# Substitutions in a helical minibinder against a phage tail protein

The binder covers a short stretch of strand and its neighbouring loops on a phage tail protein from Sphingomonadales. This surface mixes nonpolar tryptophan, leucine and proline side chains with glutamates and exposed backbone. Every structure and effect described here is computed, and none rests on a binding measurement.

Target sequence: MSSNPITVPSGYATAFAIGFADAASGNLSIVDSGRPLPVSPIRAAASAPLTGSTAASGTFGPFTPIPERPVFISLSGTWQGTVSLRRSLDGGQTLLPLTLGGQAWATFSANACEPLWEEHEDGATLFLAVTLTSGTVSYRLSQ

Starting binder, 66 residues in two helices: LNAEEKEEISEEIEILKKMIQMLMKILDELRNSPDPDENRGERMEVYAQIFALMRMLIEAEKEKAQ

A model of the two together, with the target as the first chain:
Amino acid sequence: MSSNPITVPSGYATAFAIGFADAASGNLSIVDSGRPLPVSPIRAAASAPLTGSTAASGTFGPFTPIPERPVFISLSGTWQGTVSLRRSLDGGQTLLPLTLGGQAWATFSANACEPLWEEHEDGATLFLAVTLTSGTVSYRLSQ
Amino acid sequence: LNAEEKEEISEEIEILKKMIQMLMKILDELRNSPDPDENRGERMEVYAQIFALMRMLIEAEKEKAQ
């Protein structure tokens, strides 16, 4: 592995050119207005998804959402009951139900695969409150 | 902020809440439709509108608290 260090006099900023390997020619191509850099955007690392399966009522979490990114829920299986999203600002000590516009939000009584929330506060964590009358539900929160 | 400005922001907040409630009702109707695959695009647009209104509501609440 090699690098090409660039030495500059004091008071000068280092200049760099960006190039890429041209697959057709095998040559280095320098980025310019006629030869734009081929890029794939780098997403911030996703939070670990909250996944699981349960045949018993309970509270599951935490899920730590990255702010300003949608949170998706997936519910599958054969079950009866409810699954509701809960939010905590104190590391899970207090779990509050979600509302939008003063109305209850993110409560499901059937399988679903939908965006359900977008967090905007640092330090918030999310939990699933599962109340089952029968069956087994498989759940996933992800972004 | 003076009292008149806070009242105007409070009115905006209540309008935003009512708009969200209306969209939530629309979303419920789409979720319970007999052919949910036919309205997936509409559901995604409704979610996008709800989240846009939620962001506006958050900003209005912050402004009122100043």
């Amino acid at each position: 592995m090699s690098s090409n260090p660039i030495t500059v006099p004091s008071g000068y900023a280092t200049a760099f050119a960006i190039g890429f390997a041209d697959a057709a020619s095998g040559n280095l191509s320098i980025v310019d207005s006629g030869r734009p850099l081929p890029v794939s955007p780098i997403r911030a690392a996703a939070s670990a998804p909250l996944t699981g399966s349960t045949a018993a009522s309970g509270t599951f979490g935490p899920f730590t959402p990255i702010p300003e990114r949608p949170v998706f829920i997936s519910l599958s299986g054969t079950w009866q009951g409810t699954v509701s999203l809960r939010r905590s600002l104190d590391g899970g000590q207090t779990l509050l139900p979600l509302t939008l516009g003063g109305q209850a939000w993110a409560t499901f009584s059937a399988n679903a695969c939908e965006p359900l929330w977008e967090e905007h506060e640092d330090g918030a964590t999310l939990f699933l409150a599962v109340t089952l009358t029968s069956g087994t539900v498989s759940y996933r929160l992800s972004q | 902020l003076n009292a008149e400005e806070k009242e105007e922001i409070s009115e905006e907040i209540e309008i935003l809440k009512k708009m969200i409630q209306m969209l939530m009702k629309i979303l419920d109707e789409l979720r319970n439709s007999p052919d949910p695959d036919e309205n997936r695009g509409e559901r995604m647009e409704v979610y996008a509108q709800i989240f846009a209104l939620m962001r506006m509501l958050i900003e209005a609440e912050k402004e009122k608290a100043q």

Each variant is made from, and compared with, the parent, meaning the best design so far.

## Q21H/M24F

On binder helix 1, Gln21 hydrogen-bonds to the backbone of target Gly101 and touches Gln103, while binder Met24 lies against target Leu100, Gln103 and Trp105. Predicted affinity falls when both are replaced. The variant has no reliable pose; the rings may fit this loop poorly, but their effects cannot be separated.

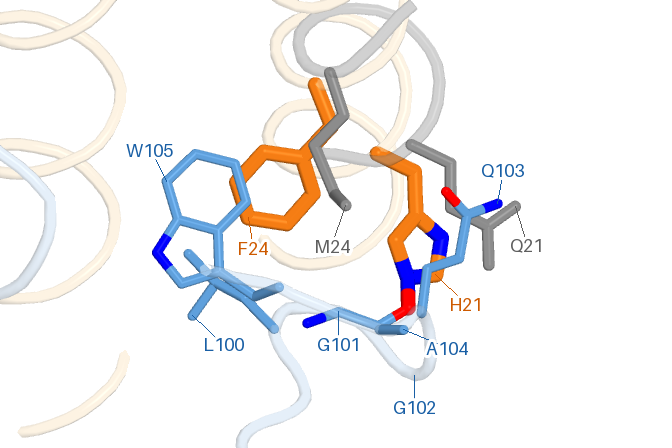
Q21H/M24F beside target Leu100, Gly101, Gln103 and Trp105, with old side chains gray, new ones orange and target residues blue. Only one of the repeated predictions is pictured each time, with dashes for its possible hydrogen bonds; some don't hold up in repeat predictions, and the text doesn't count them.

## R31H/F51L

Binder Arg31 forms a salt bridge with target Glu114, and Phe51, on binder helix 2, covers target Pro115, Leu116 and Trp117. The pair of substitutions is predicted to be harmless, and the parent stays. Placement of the variant is too uncertain to explain this tolerance.

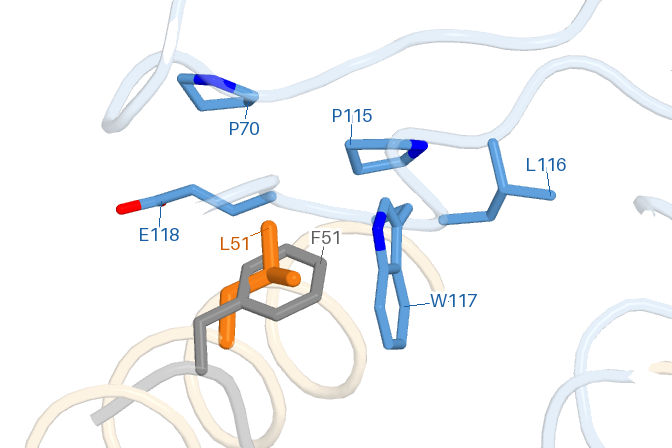
F51L with target Pro115, Leu116, Trp117 and Glu118.

## M24S

This substitution shortens binder Met24, which spans target Leu100, Gln103 and Trp105. Predicted affinity holds steady. Serine only grazes Trp105, suggesting that the methionine's packing adds little in this parent.

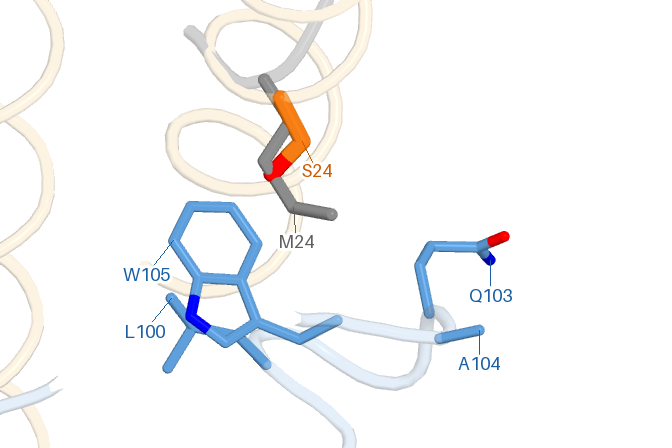
M24S with target Leu100, Gln103 and Trp105.

## F51V

Valine replaces the binder's Phe51 ring over target Pro115, Leu116 and Trp117. The change is predicted to be harmful. No dependable pose emerges, but a short, branched side chain probably covers less of the strand, and valine also suits helices poorly.

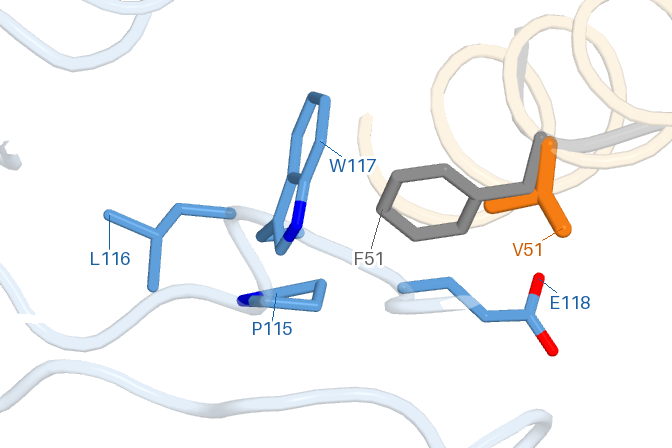
F51V laid onto the parent's pose, near target Pro115 through Glu118.

## M54F

Binder Met54 sits among target Leu100, Trp117 and Glu118. With phenylalanine there, predicted affinity falls. The new contacts are unresolved; a rigid ring may not fit where a flexible chain does.

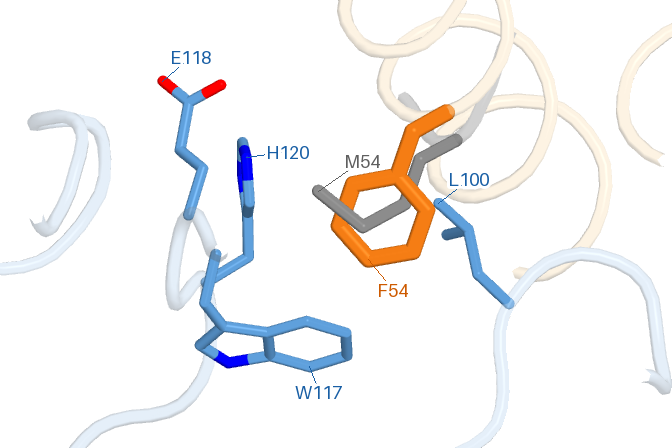
M54F with target Leu100, Trp117 and Glu118.

## R31L

Leucine removes the charge that pairs binder Arg31 with target Glu114. Predicted affinity is essentially unchanged. Leu31 hardly reaches the glutamate, so the salt bridge appears dispensable, perhaps because water competes for both partners.

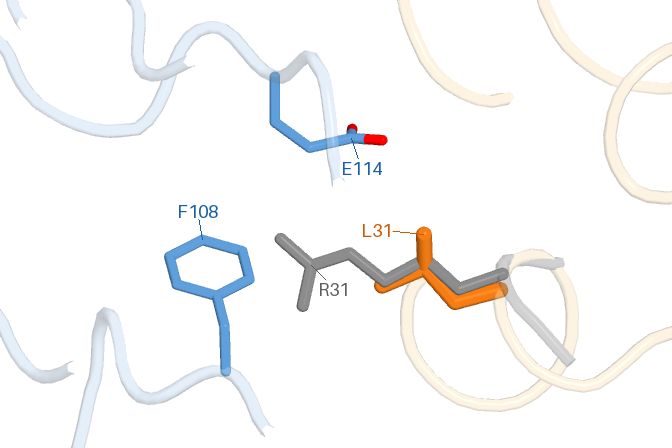
R31L near target Phe108 and Glu114.

## I58K

Binder Ile58 rests against target His120 at one end of the interface. Lysine here is predicted to be harmful. Its position is uncertain, though trading a compact nonpolar surface for a mobile charged chain plausibly costs packing against the ring.

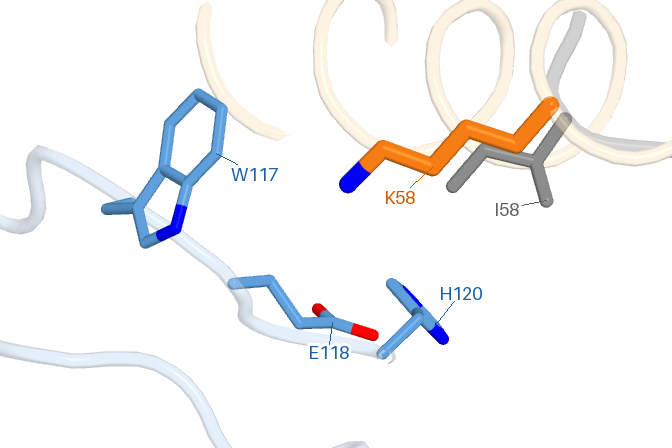
I58K with target Trp117, Glu118 and His120.

## F51L

Binder Phe51, lying along target Pro115 to Trp117, now becomes leucine alone. Predicted affinity falls, and no clear pose results. Leucine may cover the strand less well, but the same substitution is tolerated alongside R31H, a difference the contacts do not explain.

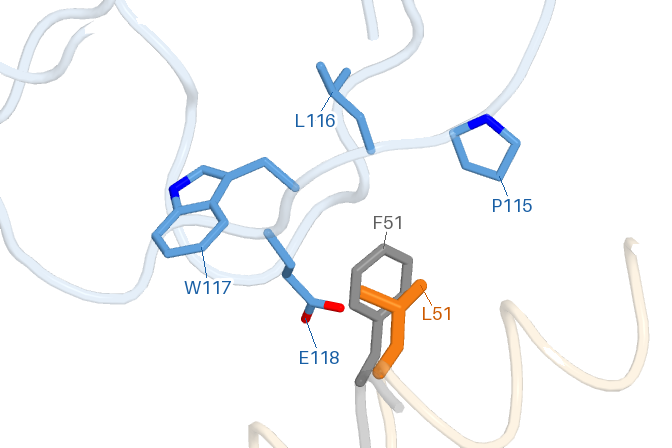
F51L beside target Pro115 through Glu118.

## L27D/R55E

Acidic residues replace binder Leu27, which touches target Trp105, and binder Arg55, which pairs with target Glu118 and leans on His120. Together they are predicted to be harmful. With no trustworthy pose, either a charge beside the tryptophan or repulsion from Glu118 could be responsible.

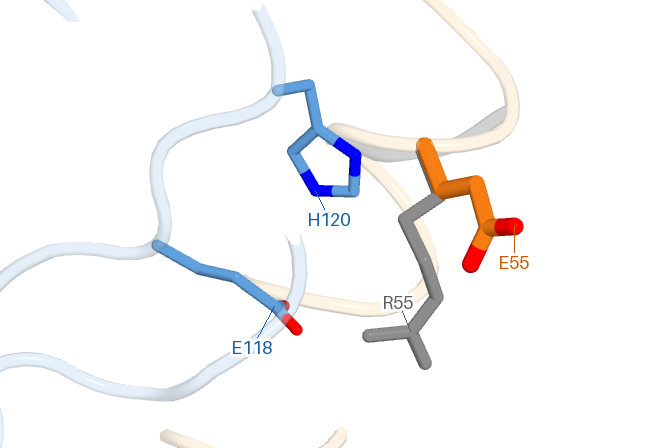
R55E laid onto the parent's pose, near target Glu118 and His120.

## M44F

Binder Met44 contacts target Pro115. Phenylalanine leaves predicted affinity about level, so the parent stays. The ring keeps the proline contact, suggesting that either nonpolar side chain serves. Elsewhere, binder Phe51 gains contact with target Glu118, and binder Gln21 loses its packing against target Gln103.

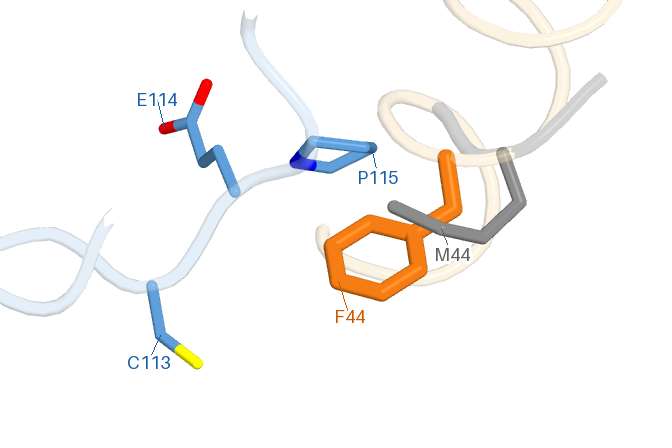
M44F with target Cys113, Glu114 and Pro115.

## R31A

Alanine strips away most of binder Arg31, the partner of target Glu114. The truncation is predicted to be harmless. Although the pose is uncertain, the result agrees with R31L in suggesting that this charge contributes little.

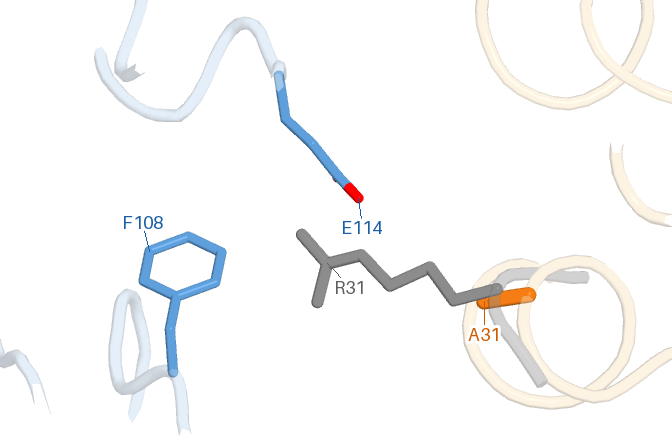
R31A near target Phe108 and Glu114.

## A3E

Binder Ala3, at the start of helix 1, has no lasting contact with the target. Predicted affinity barely moves with glutamate. The variant cannot be placed reliably, but this position is probably too remote to matter.

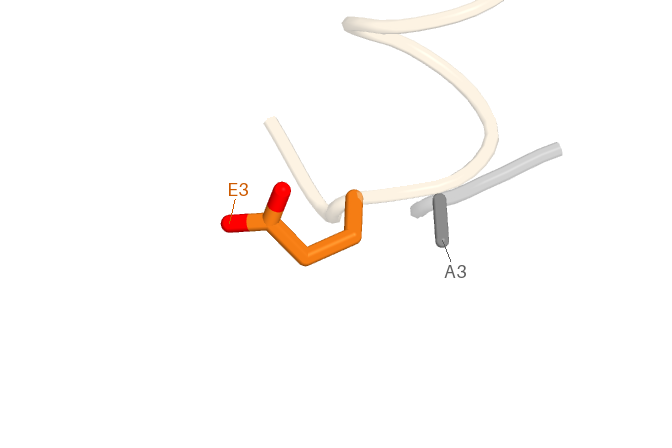
A3E, with no target residue close enough to draw.

## K17T/R55S

Binder Lys17 lies against target Gly101, and binder Arg55 engages target Glu118 and His120. When both are shortened, predicted affinity falls. No firm pose is available. Serine cannot form the salt bridge, a possible cause, but K17T may also contribute.

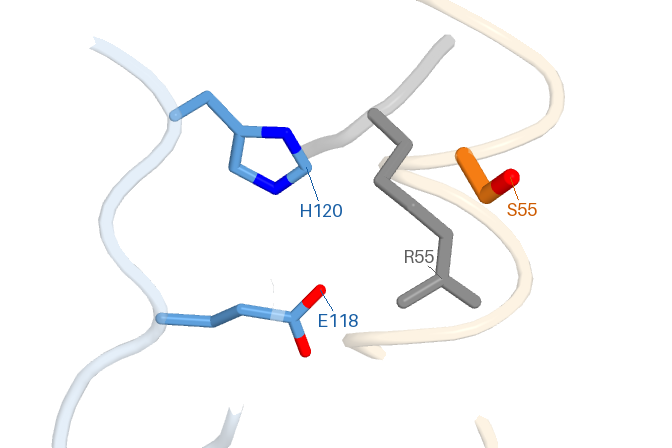
R55S near target Glu118 and His120.

## F51K

Lysine takes the place of binder Phe51 over target Pro115, Leu116 and Trp117. This substitution is predicted to be harmful. The geometry is unresolved, but a charged amine is likely a poor match for this nonpolar patch.

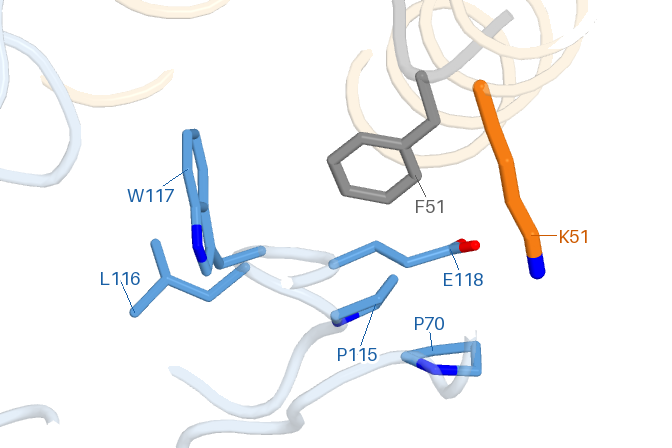
F51K with target Pro115, Leu116, Trp117 and Glu118.

## R31M/M54R

Two binder residues swap identities: Arg31, paired with target Glu114, and Met54, set against target Leu100, Trp117 and Glu118. Predicted affinity rises sharply, and this variant becomes the parent.

Binder Arg54 still lies against target Leu100 and Trp117, and it hydrogen-bonds to the backbone of Glu118. Binder Met31 makes no persistent contact, while binder Phe51 gives up target Pro115 and reaches Glu118. Arginine plausibly suits position 54 because its flexible stem packs like methionine while its tip donates a hydrogen bond in an acidic neighbourhood. The neutral results at position 31 fit that reading, but neither substitution is tested alone, so the gain belongs to the pair.

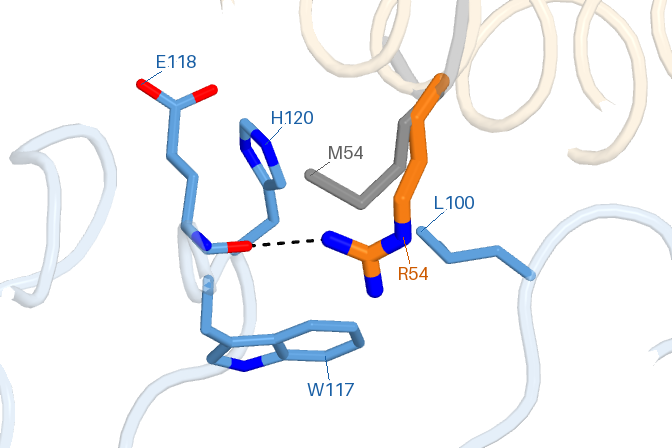
M54R with target Leu100, Trp117 and Glu118.

## F51V on the R31M/M54R parent

Binder Phe51 now covers target Leu116, Trp117 and Glu118. With valine, predicted affinity falls steeply. The variant has no well-defined pose; as before, valine is probably too short to cover the strand.

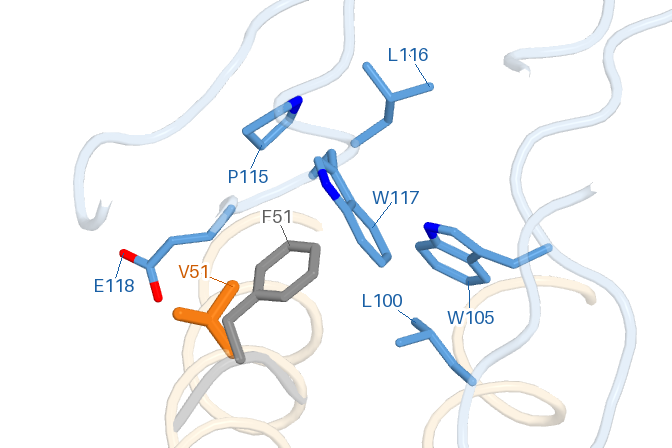
F51V laid onto the parent's pose, near target Leu100, Trp105 and Pro115 through Glu118.

## R54L/I58P

These substitutions replace binder Arg54, which meets target Leu100, Trp117 and the Glu118 backbone, and binder Ile58, next to target His120. They are predicted to be very harmful. The new contacts cannot be assigned. Leucine cannot make the side-chain hydrogen bond and proline tends to break helices, so either or both may be responsible.

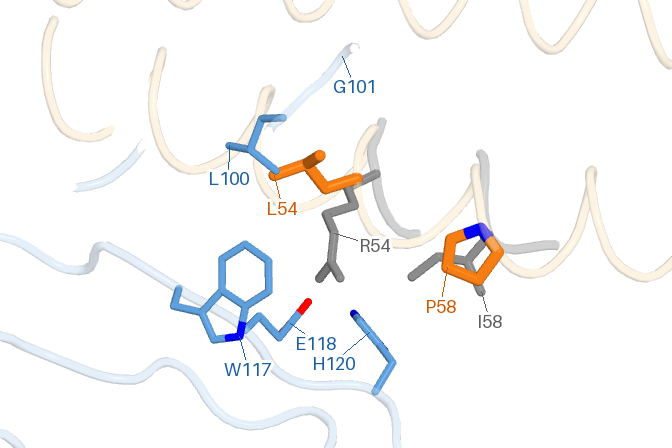
R54L/I58P laid onto the parent's pose, near target Leu100, Trp117, Glu118 and His120.

## Q21K/Y47Q

Binder Gln21 bonds to the backbone of target Gly101. Binder Tyr47 nestles against target Trp105, Glu114 and Pro115 and hydrogen-bonds to Glu114. Replacing both brings a large fall in predicted affinity, with no settled pose. Lost aromatic packing and disturbed hydrogen bonds are likely causes, though each position's share is unknown.

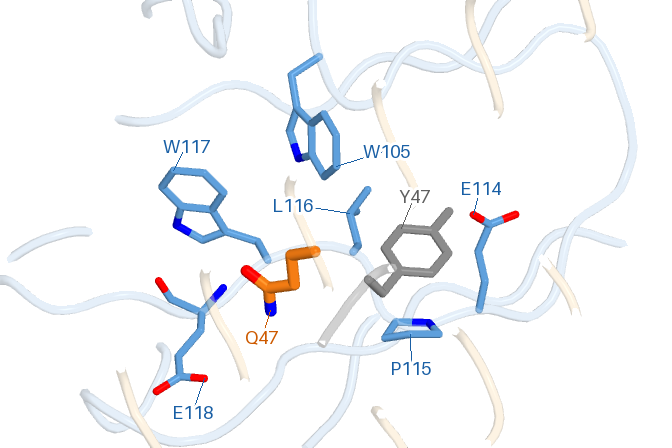
Y47Q with target Trp105, Glu114 and Pro115.

## P36Y

Binder Pro36, near the start of helix 2, makes no consistent target contact. With tyrosine, predicted affinity rises, and the substitution is kept. Tyr36 lies against target Glu114 and hydrogen-bonds to it and to the backbone of Cys113. The longer side chain probably helps by extending the interface along the strand, though removing proline may also alter the local backbone.

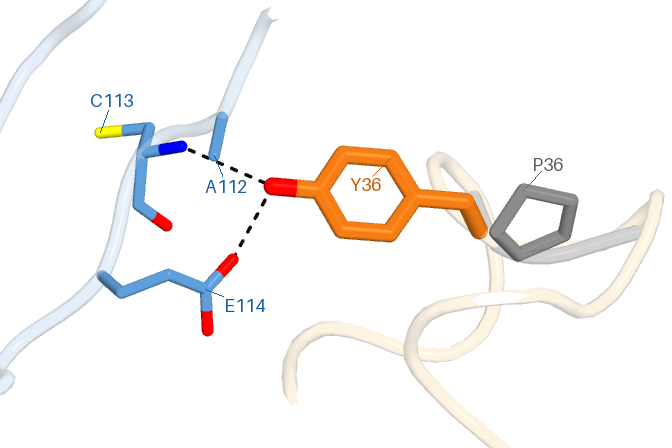
P36Y with target Ala112, Cys113 and Glu114.

## The R31M/P36Y/M54R design

The best design in the series is: LNAEEKEEISEEIEILKKMIQMLMKILDELMNSPDYDENRGERMEVYAQIFALRRMLIEAEKEKAQ

Its predicted affinity is far above that of the start, and its interface is modelled with confidence. In this complex, binder Met31 touches target Phe108 and Glu114, and binder Arg43 forms a salt bridge with that glutamate.

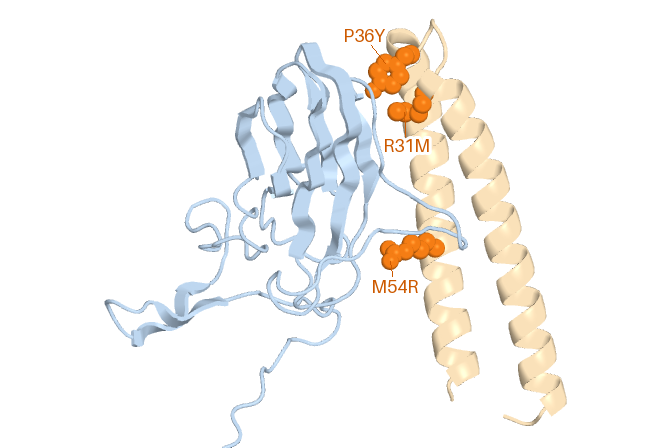
The final complex, with the target pale blue, the binder pale orange and the R31M/P36Y/M54R side chains as orange spheres.

## What this target wants from a binder

The predictions favor a helix that covers the target strand with broad side chains and hydrogen-bonds to nearby backbone. Single substitutions support phenylalanine at binder position 51 over target Leu116 and Trp117, tyrosine at 36 by Cys113 and Glu114, and nonpolar isoleucine at 58 against His120. At binder position 54, they favor a flexible chain over a ring, and arginine reaching the target Glu118 backbone does best, in company with Met31.

Paired substitutions give less direct support for keeping binder Tyr47 and Leu27 on target Trp105, binder Gln21 and Lys17 at target Gly101, and binder Arg55 opposite target Glu118. In the starting design, positions 3, 24, 31 and 44 tolerate the single substitutions tried.

The predictions disfavor small or charged residues at binder position 51, phenylalanine at 54 and lysine at 58. More tentatively, they disfavor proline within helix 2 and acidic side chains facing target Trp105 or Glu118.